Scientist: The target is a GAF domain-containing protein from Streptomyces: MHERESLIRHLGVPTGPDEIMDEFATSLATSTDFLYGFVNVFLAQQTFVGLHNPPPDSGHMILGRSMSLEHGWCPAVVRRRMALPLHDVYANCRFAGNYVVDAVGIRSYFGSPLIHPETGITLGTVCVIDPDVRTLADSRRLLGLVKSAGAEVLHTLIASANDR

The starting design is a 72-residue minibinder: MDKKAVEKFLRKVAEETEKEFEEAGYDLQDFTEMMNLYLNSEGSFGSFTDEEEDEIDEILEEIYQEQERRRQ

Predicted starting complex, target first:
């Protein structure tokens, strides 16, 4: 945790809302056809430095920029250091009991870790969530998209650090 | 966890998907991620503790390495 915070500071990773990270989140949500997209940096809490919400008048909940480290599915991605494809969150009892996401009505999640290559420290995740289930058949495509987006975000963060 | 039943399921699905995953160029991490998706989608095994998930990942690595050795 202190090592992650130190690396985030050293690299100059955004620690609050960031326009470029929002663009990544929107691109990921759009390419996957998910209502919500995130670039999530793990600090004292989950910090959504990139965030894509559905339109405010859509009838869907508008999510804020932070979440407790104890909530959601991204903590499992960070712990396991592997992407987590959940085409139907209720297909796995462990993930179905997620109070915060259940309050939003989410049924699918695809997330991938942002692992810094030189240190092996996980900075956070990129992920998408949606109230509709996805199919098992489409899950390989969706997993590939989130892993690719994670690689692009990580490359951008490292490139920005080197330009400083 | 019924480790024998989980391993039997994983070996069955790994065999069924082997050609497709090889053509896709999957490494161990890709394999593990997708095999966990299939396991979680089965529905009959319930939930797993963190320790059980680590055991499952060890089983998957063994299966993956067996597949790699057979192709060489």

What does the site look like?

Colleague: It is rich in positive charge. The target's Arg79, Arg80, Arg94, Arg140 and Lys147 surround a less polar stretch that includes Met82, Pro85 and Leu136. The binder lays its second helix along that stretch, with acidic side chains from all three helices meeting the charges. Every residue we discuss from 79 upward is the target's, and the lower numbers are the binder's. All structures and outcomes here come from computation, and none from experiment.

Scientist: What does p.Ser41Thr do, in the binder's second helix?

Colleague: It is predicted to be neutral. Ser41 only grazes the target's His87, Ala91 and Leu136. Threonine, with its extra methyl group, rests against His87 and Ala91, and the binder's Glu42 reaches Leu136. That added contact brings no clear gain, so serine stays.

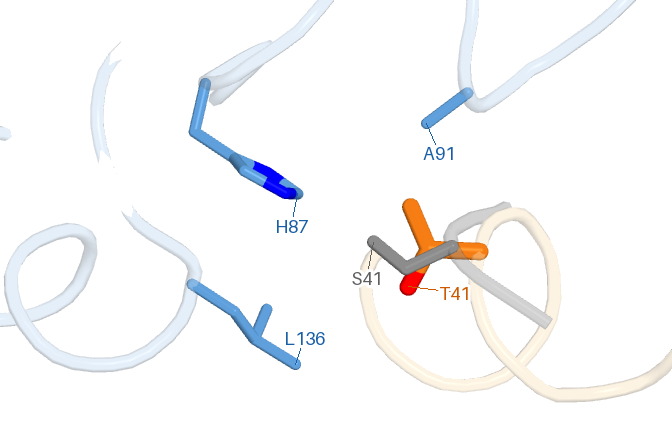
The p.Ser41Thr swap near His87, Ala91 and Leu136, with the old side chain in gray, the new one in orange and target residues in blue. Dashes in these pictures mark polar contacts in a single prediction; the text counts only contacts that most of the models share.

Scientist: And p.Asn36Trp, in the same helix?

Colleague: Predicted affinity is higher. Asn36 hardly reaches the target's Arg80, whereas tryptophan lies against it. A broad aromatic ring suits arginine's long chain and flat, charged tip, which may explain the gain. Elsewhere, the binder's Ser41 gains a hydrogen bond to His87, and Asn40 loses its packing with Asn92. This variant becomes the current lead.

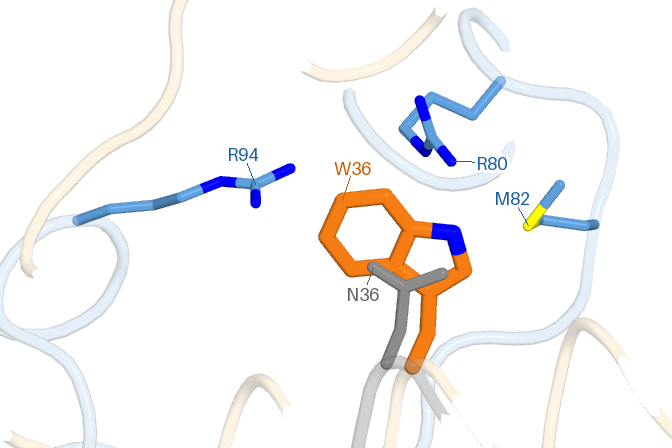
The p.Asn36Trp swap with the target's Arg80, Met82 and Arg94.

Scientist: What about p.Glu53Lys, in the third helix?

Colleague: That swap is predicted to be deleterious. Glu53 forms salt bridges with the target's Arg79, Arg80 and Arg94. Lysine still touches Arg80 but loses the bridges, and the binder's Asp50 loses its own to Arg79. Putting a positive charge among arginines probably costs more than a new hydrogen bond from Asn40 to Arg94 repays. Glutamate stays.

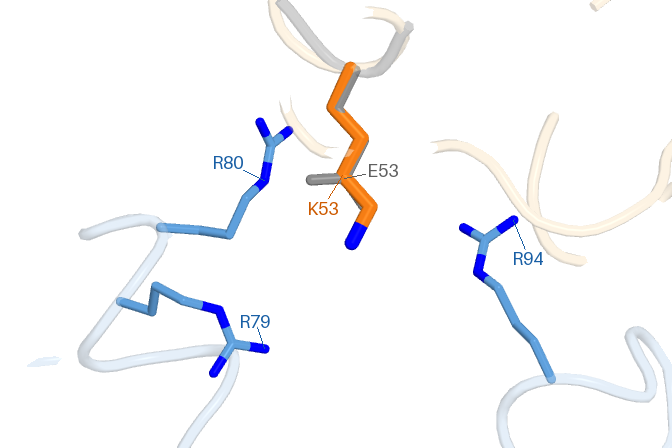
The p.Glu53Lys swap with the target's Arg79, Arg80 and Arg94.

Scientist: How does p.Glu20Asp fare, in the first helix?

Colleague: Predicted binding is about the same. Glu20 lies along the target's Arg140 and forms a salt bridge with it, while the shorter aspartate scarcely reaches. However, the binder's Phe21 now meets Arg140 and Tyr26 hydrogen-bonds to it, which may compensate. The current lead keeps Glu20.

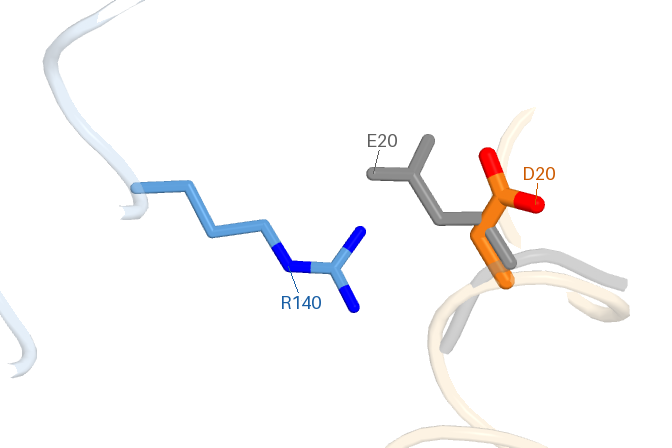
The p.Glu20Asp swap with the target's Arg140.

Scientist: What happens with p.Tyr38Met, in the second helix?

Colleague: Predicted binding is weaker. Both side chains sit against the target's Leu136. The binder loses the hydrogen bond from Ser41 to His87 but gains one from Gln29 to the backbone of Arg81, so the contacts offer no clear explanation. Perhaps the rigid ring supports this region better than a flexible chain. Tyrosine is retained.

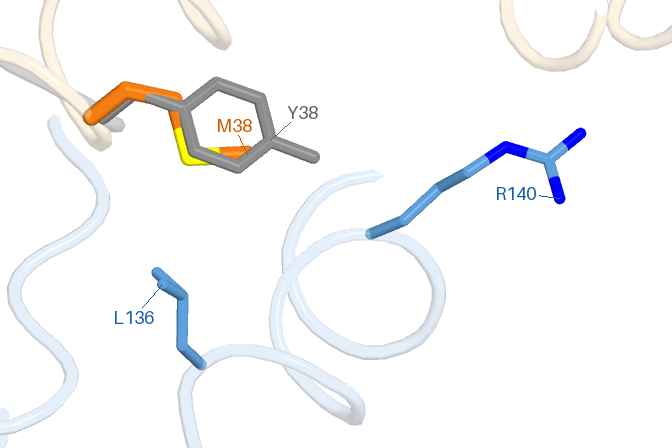
The p.Tyr38Met swap with the target's Leu136 and Arg140.

Scientist: And next door, p.Leu37Phe?

Colleague: It is predicted to be beneficial. Leu37 contacts the target's Pro85, Leu136 and Ser139, and phenylalanine extends that patch to His87. The wider interface shifts too. The binder's Phe21 settles against Arg140, Tyr26 hydrogen-bonds to that arginine, and Gln29 bonds to the backbone of Arg81. Meanwhile Met34 leaves Leu143, Tyr38 leaves Leu136, and Ser41 loses its bond to His87. The gain could therefore owe as much to this resettling as to the ring. Phe37 joins Trp36 in the current lead.

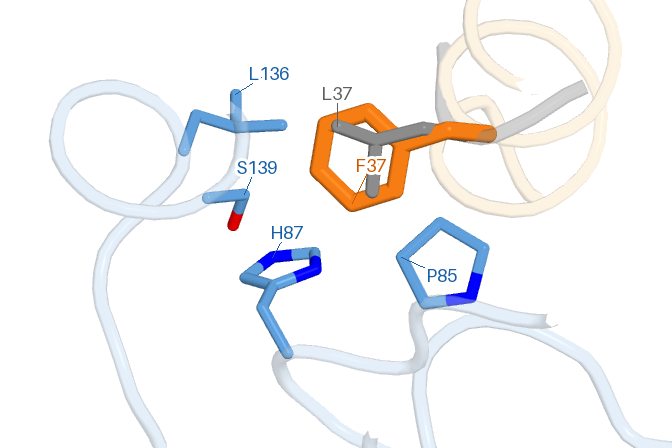
The p.Leu37Phe swap with the target's Pro85, His87, Leu136 and Ser139.

Scientist: What about p.Gly46Gln, in the loop after the second helix?

Colleague: Predicted affinity is essentially unchanged. Gly46 only brushes the target's Asn92. Glutamine lies against Cys93 and hydrogen-bonds to its backbone, while the binder's backbone at positions 45 and 46 bonds to Asn92. Such bonds may do little more than replace bonds to water. Glycine stays.

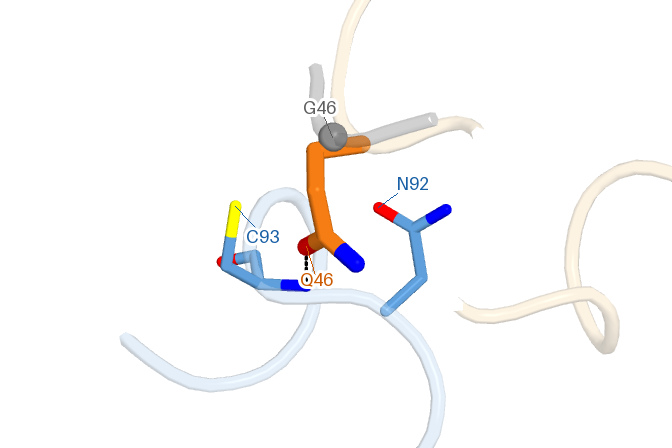
The p.Gly46Gln swap with the target's Asn92 and Cys93.

Scientist: What does p.Ala24Gly do, in the first helix?

Colleague: It is predicted to be strongly deleterious. Both residues make only glancing contact with the target's Arg140, but the binder's Tyr26 loses its hydrogen bond to that arginine. Alanine favors a helix much more than glycine does, so it may help hold the following loop, and Tyr26, in position. The swap is dropped.

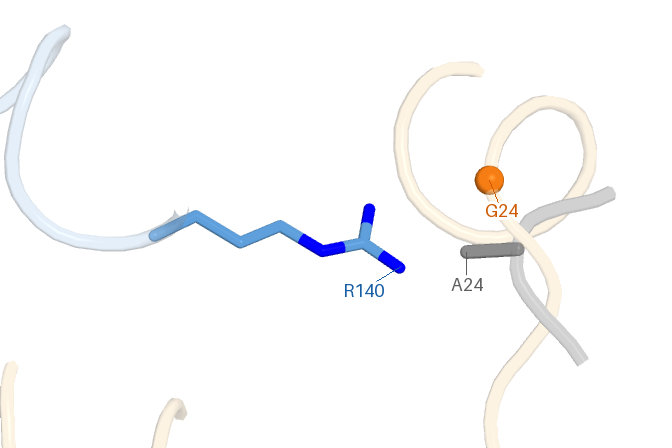
The p.Ala24Gly swap with the target's Arg140.

Scientist: And p.Trp36Gln?

Colleague: Predicted affinity is much lower. In the current lead, Trp36 covers the target's Arg80 and Met82, while glutamine just skims Arg80. The binder also loses Glu53's salt bridge to Arg79 and the contacts of Phe21 with Arg140 and Asn40 with Phe95. New packing by Tyr26, Asn40 and Glu53 does not make up for it. With asparagine also behind tryptophan, this position seems to favor a large ring over an amide. Trp36 stays.

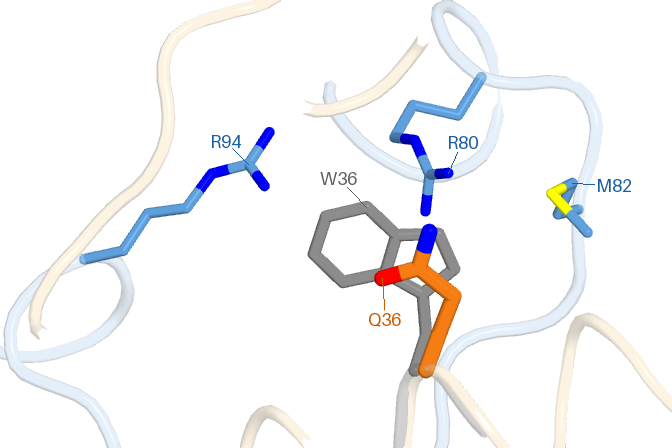
The p.Trp36Gln swap with the target's Arg80, Met82 and Arg94.

Scientist: How about p.Ala24Lys?

Colleague: Predicted binding is far weaker. Where alanine is small and uncharged, lysine brings a positive charge close to the target's Arg140, and repulsion is a likely cause. The binder's Phe21 also comes away from Arg140, and Glu33 no longer lies against Lys147. Taken with the glycine variant, this suggests a need for a helix-friendly residue without positive charge, so alanine remains.

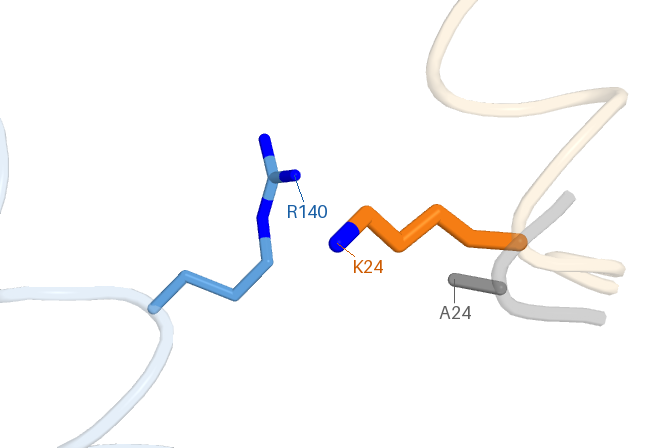
The p.Ala24Lys swap with the target's Arg140.

Scientist: What comes of p.Phe21Asn, in that same helix?

Colleague: Predicted binding is stronger. Phe21 rests against the target's Arg140, whereas asparagine hydrogen-bonds to it. The binder's Tyr26 now lies against the arginine as well, while Glu20 gives up its packing there but keeps its salt bridge. Arginine is a good hydrogen-bond donor, so a compact acceptor that leaves room for Tyr26 plausibly suits it. Asn21 is carried into the current lead.

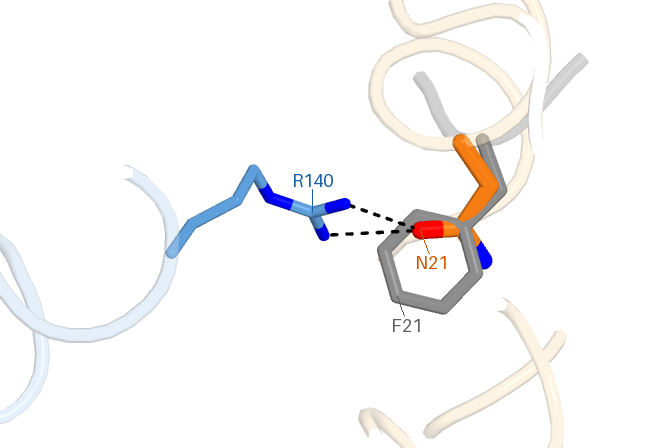
The p.Phe21Asn swap with the target's Arg140.

Scientist: With Asn21 in place, what does p.Gly46Gln do?

Colleague: Here too it is predicted to be neutral. Glycine is at the fringe of the target's Asn92 and Cys93, and glutamine only brushes those and Arg94. The backbone bond from the binder's Phe45 to Asn92 reappears, but glutamine's own bonds do not, which suggests they are not a stable feature. Gly46 is kept.

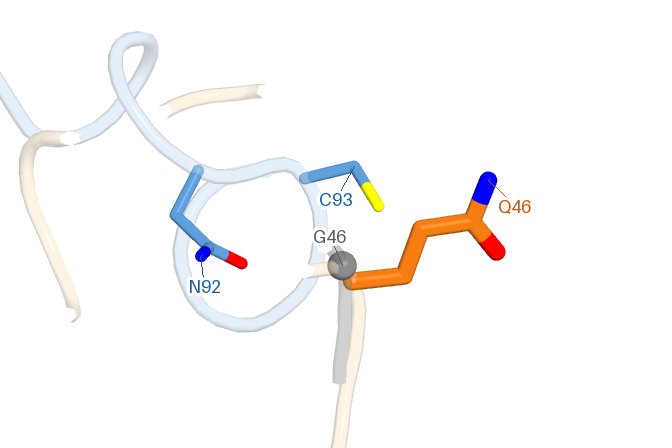
The p.Gly46Gln swap in the Asn21 design, with the target's Asn92 and Cys93.

Scientist: And p.Glu20Gly?

Colleague: This variant has lower predicted affinity. The salt bridge to the target's Arg140 gives way to a hydrogen bond from the binder's backbone. Aspartate was tolerated without that bridge, though in an earlier design, so the bridge alone may not explain the drop. Glycine also removes the negative charge and may loosen the helix. Glu20 stays.

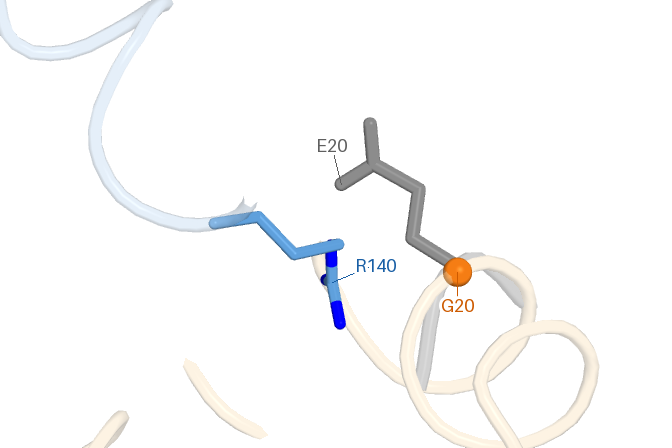
The p.Glu20Gly swap with the target's Arg140.

Scientist: What about p.Ser47Gly, in the loop before the third helix?

Colleague: Predicted binding hardly moves. Serine and glycine alike make only marginal contact with the target's Cys93 and Arg94, so the hydroxyl appears to contribute little. The current lead is unchanged.

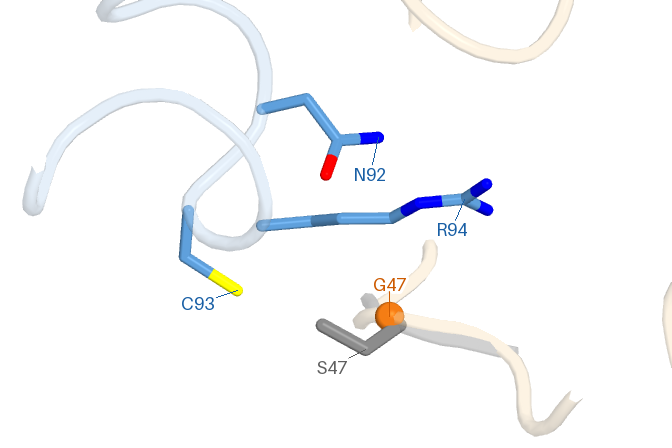
The p.Ser47Gly swap with the target's Asn92, Cys93 and Arg94.

Scientist: How does p.Asp50Met turn out, in the third helix?

Colleague: The swap is predicted to be neutral. Asp50 forms a salt bridge with the target's Arg79, and methionine lies against that arginine instead. Nonpolar contact may substitute for the charge pair, especially with the binder's Glu53 still nearby. Aspartate is retained.

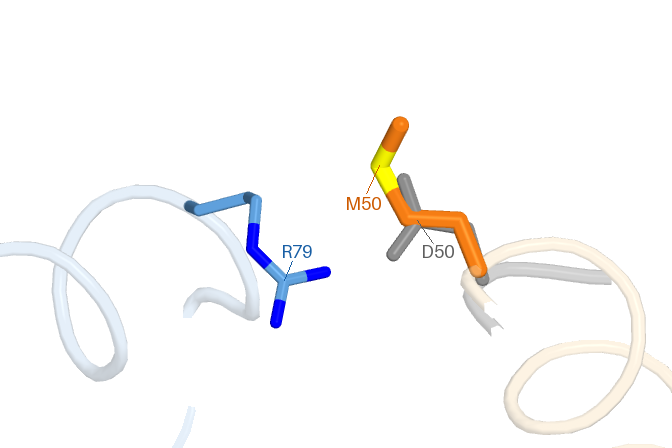
The p.Asp50Met swap with the target's Arg79.

Scientist: And p.Phe37Ser?

Colleague: Predicted affinity stays about level. Phe37 spans the target's Pro85, His87, Leu136 and Ser139, while serine keeps only Pro85, and the binder's Asn40 picks up Leu86. The contacts do not explain why losing so much costs so little. Phenylalanine improves on leucine in the earlier design, yet serine matches it here, so bulk alone cannot be the rule. Phe37 stays.

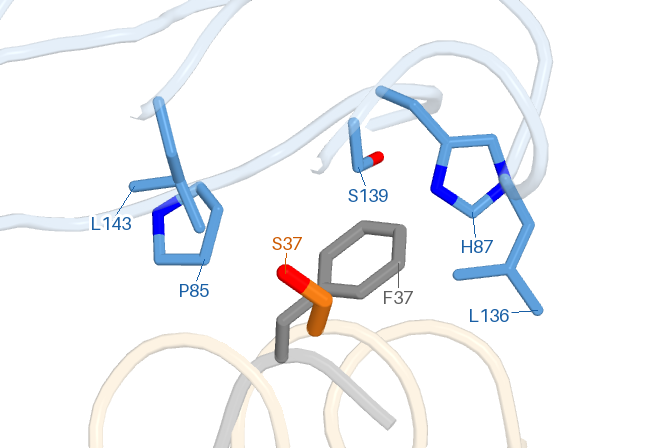
The p.Phe37Ser swap with the target's Pro85, His87, Leu136, Ser139 and Leu143.

Scientist: Which design comes out best overall?

Colleague: The one carrying p.Phe21Asn/p.Asn36Trp/p.Leu37Phe. Its predicted binding is far stronger than the starting design's, and its interface is modelled with confidence. Its sequence is: MDKKAVEKFLRKVAEETEKENEEAGYDLQDFTEMMWFYLNSEGSFGSFTDEEEDEIDEILEEIYQEQERRRQ

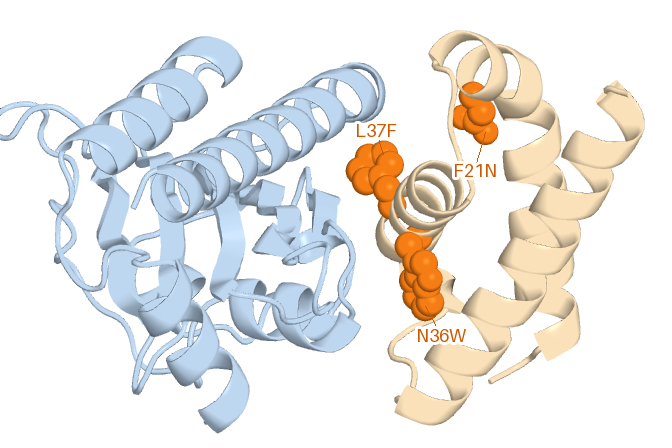
The whole final complex, with the target in pale blue, the binder in pale orange and the side chains that differ from the start as orange spheres.

Scientist: So what does this target want from a binder?

Colleague: The predictions favor a large aromatic side chain at binder position 36, against the target's Arg80 and Met82, and an acid at 53, among Arg79, Arg80 and Arg94. Around the target's Arg140, they favor an acid at 20, asparagine at 21 and alanine at 24, with Tyr26 alongside. Tyrosine is preferred to methionine at 38, beside Leu136. Phenylalanine is preferred to leucine at 37, though serine does about as well.

The binder's Asp30 and Glu33 pair with Lys147, and Asp57 with Arg80, but no variant tests them. Positions 41, 46, 47 and 50 tolerate the swaps tried without gaining from them. The predictions argue against lysine facing the arginines at 24 or 53, glycine in the first helix at 20 or 24, and an amide in place of the ring at 36.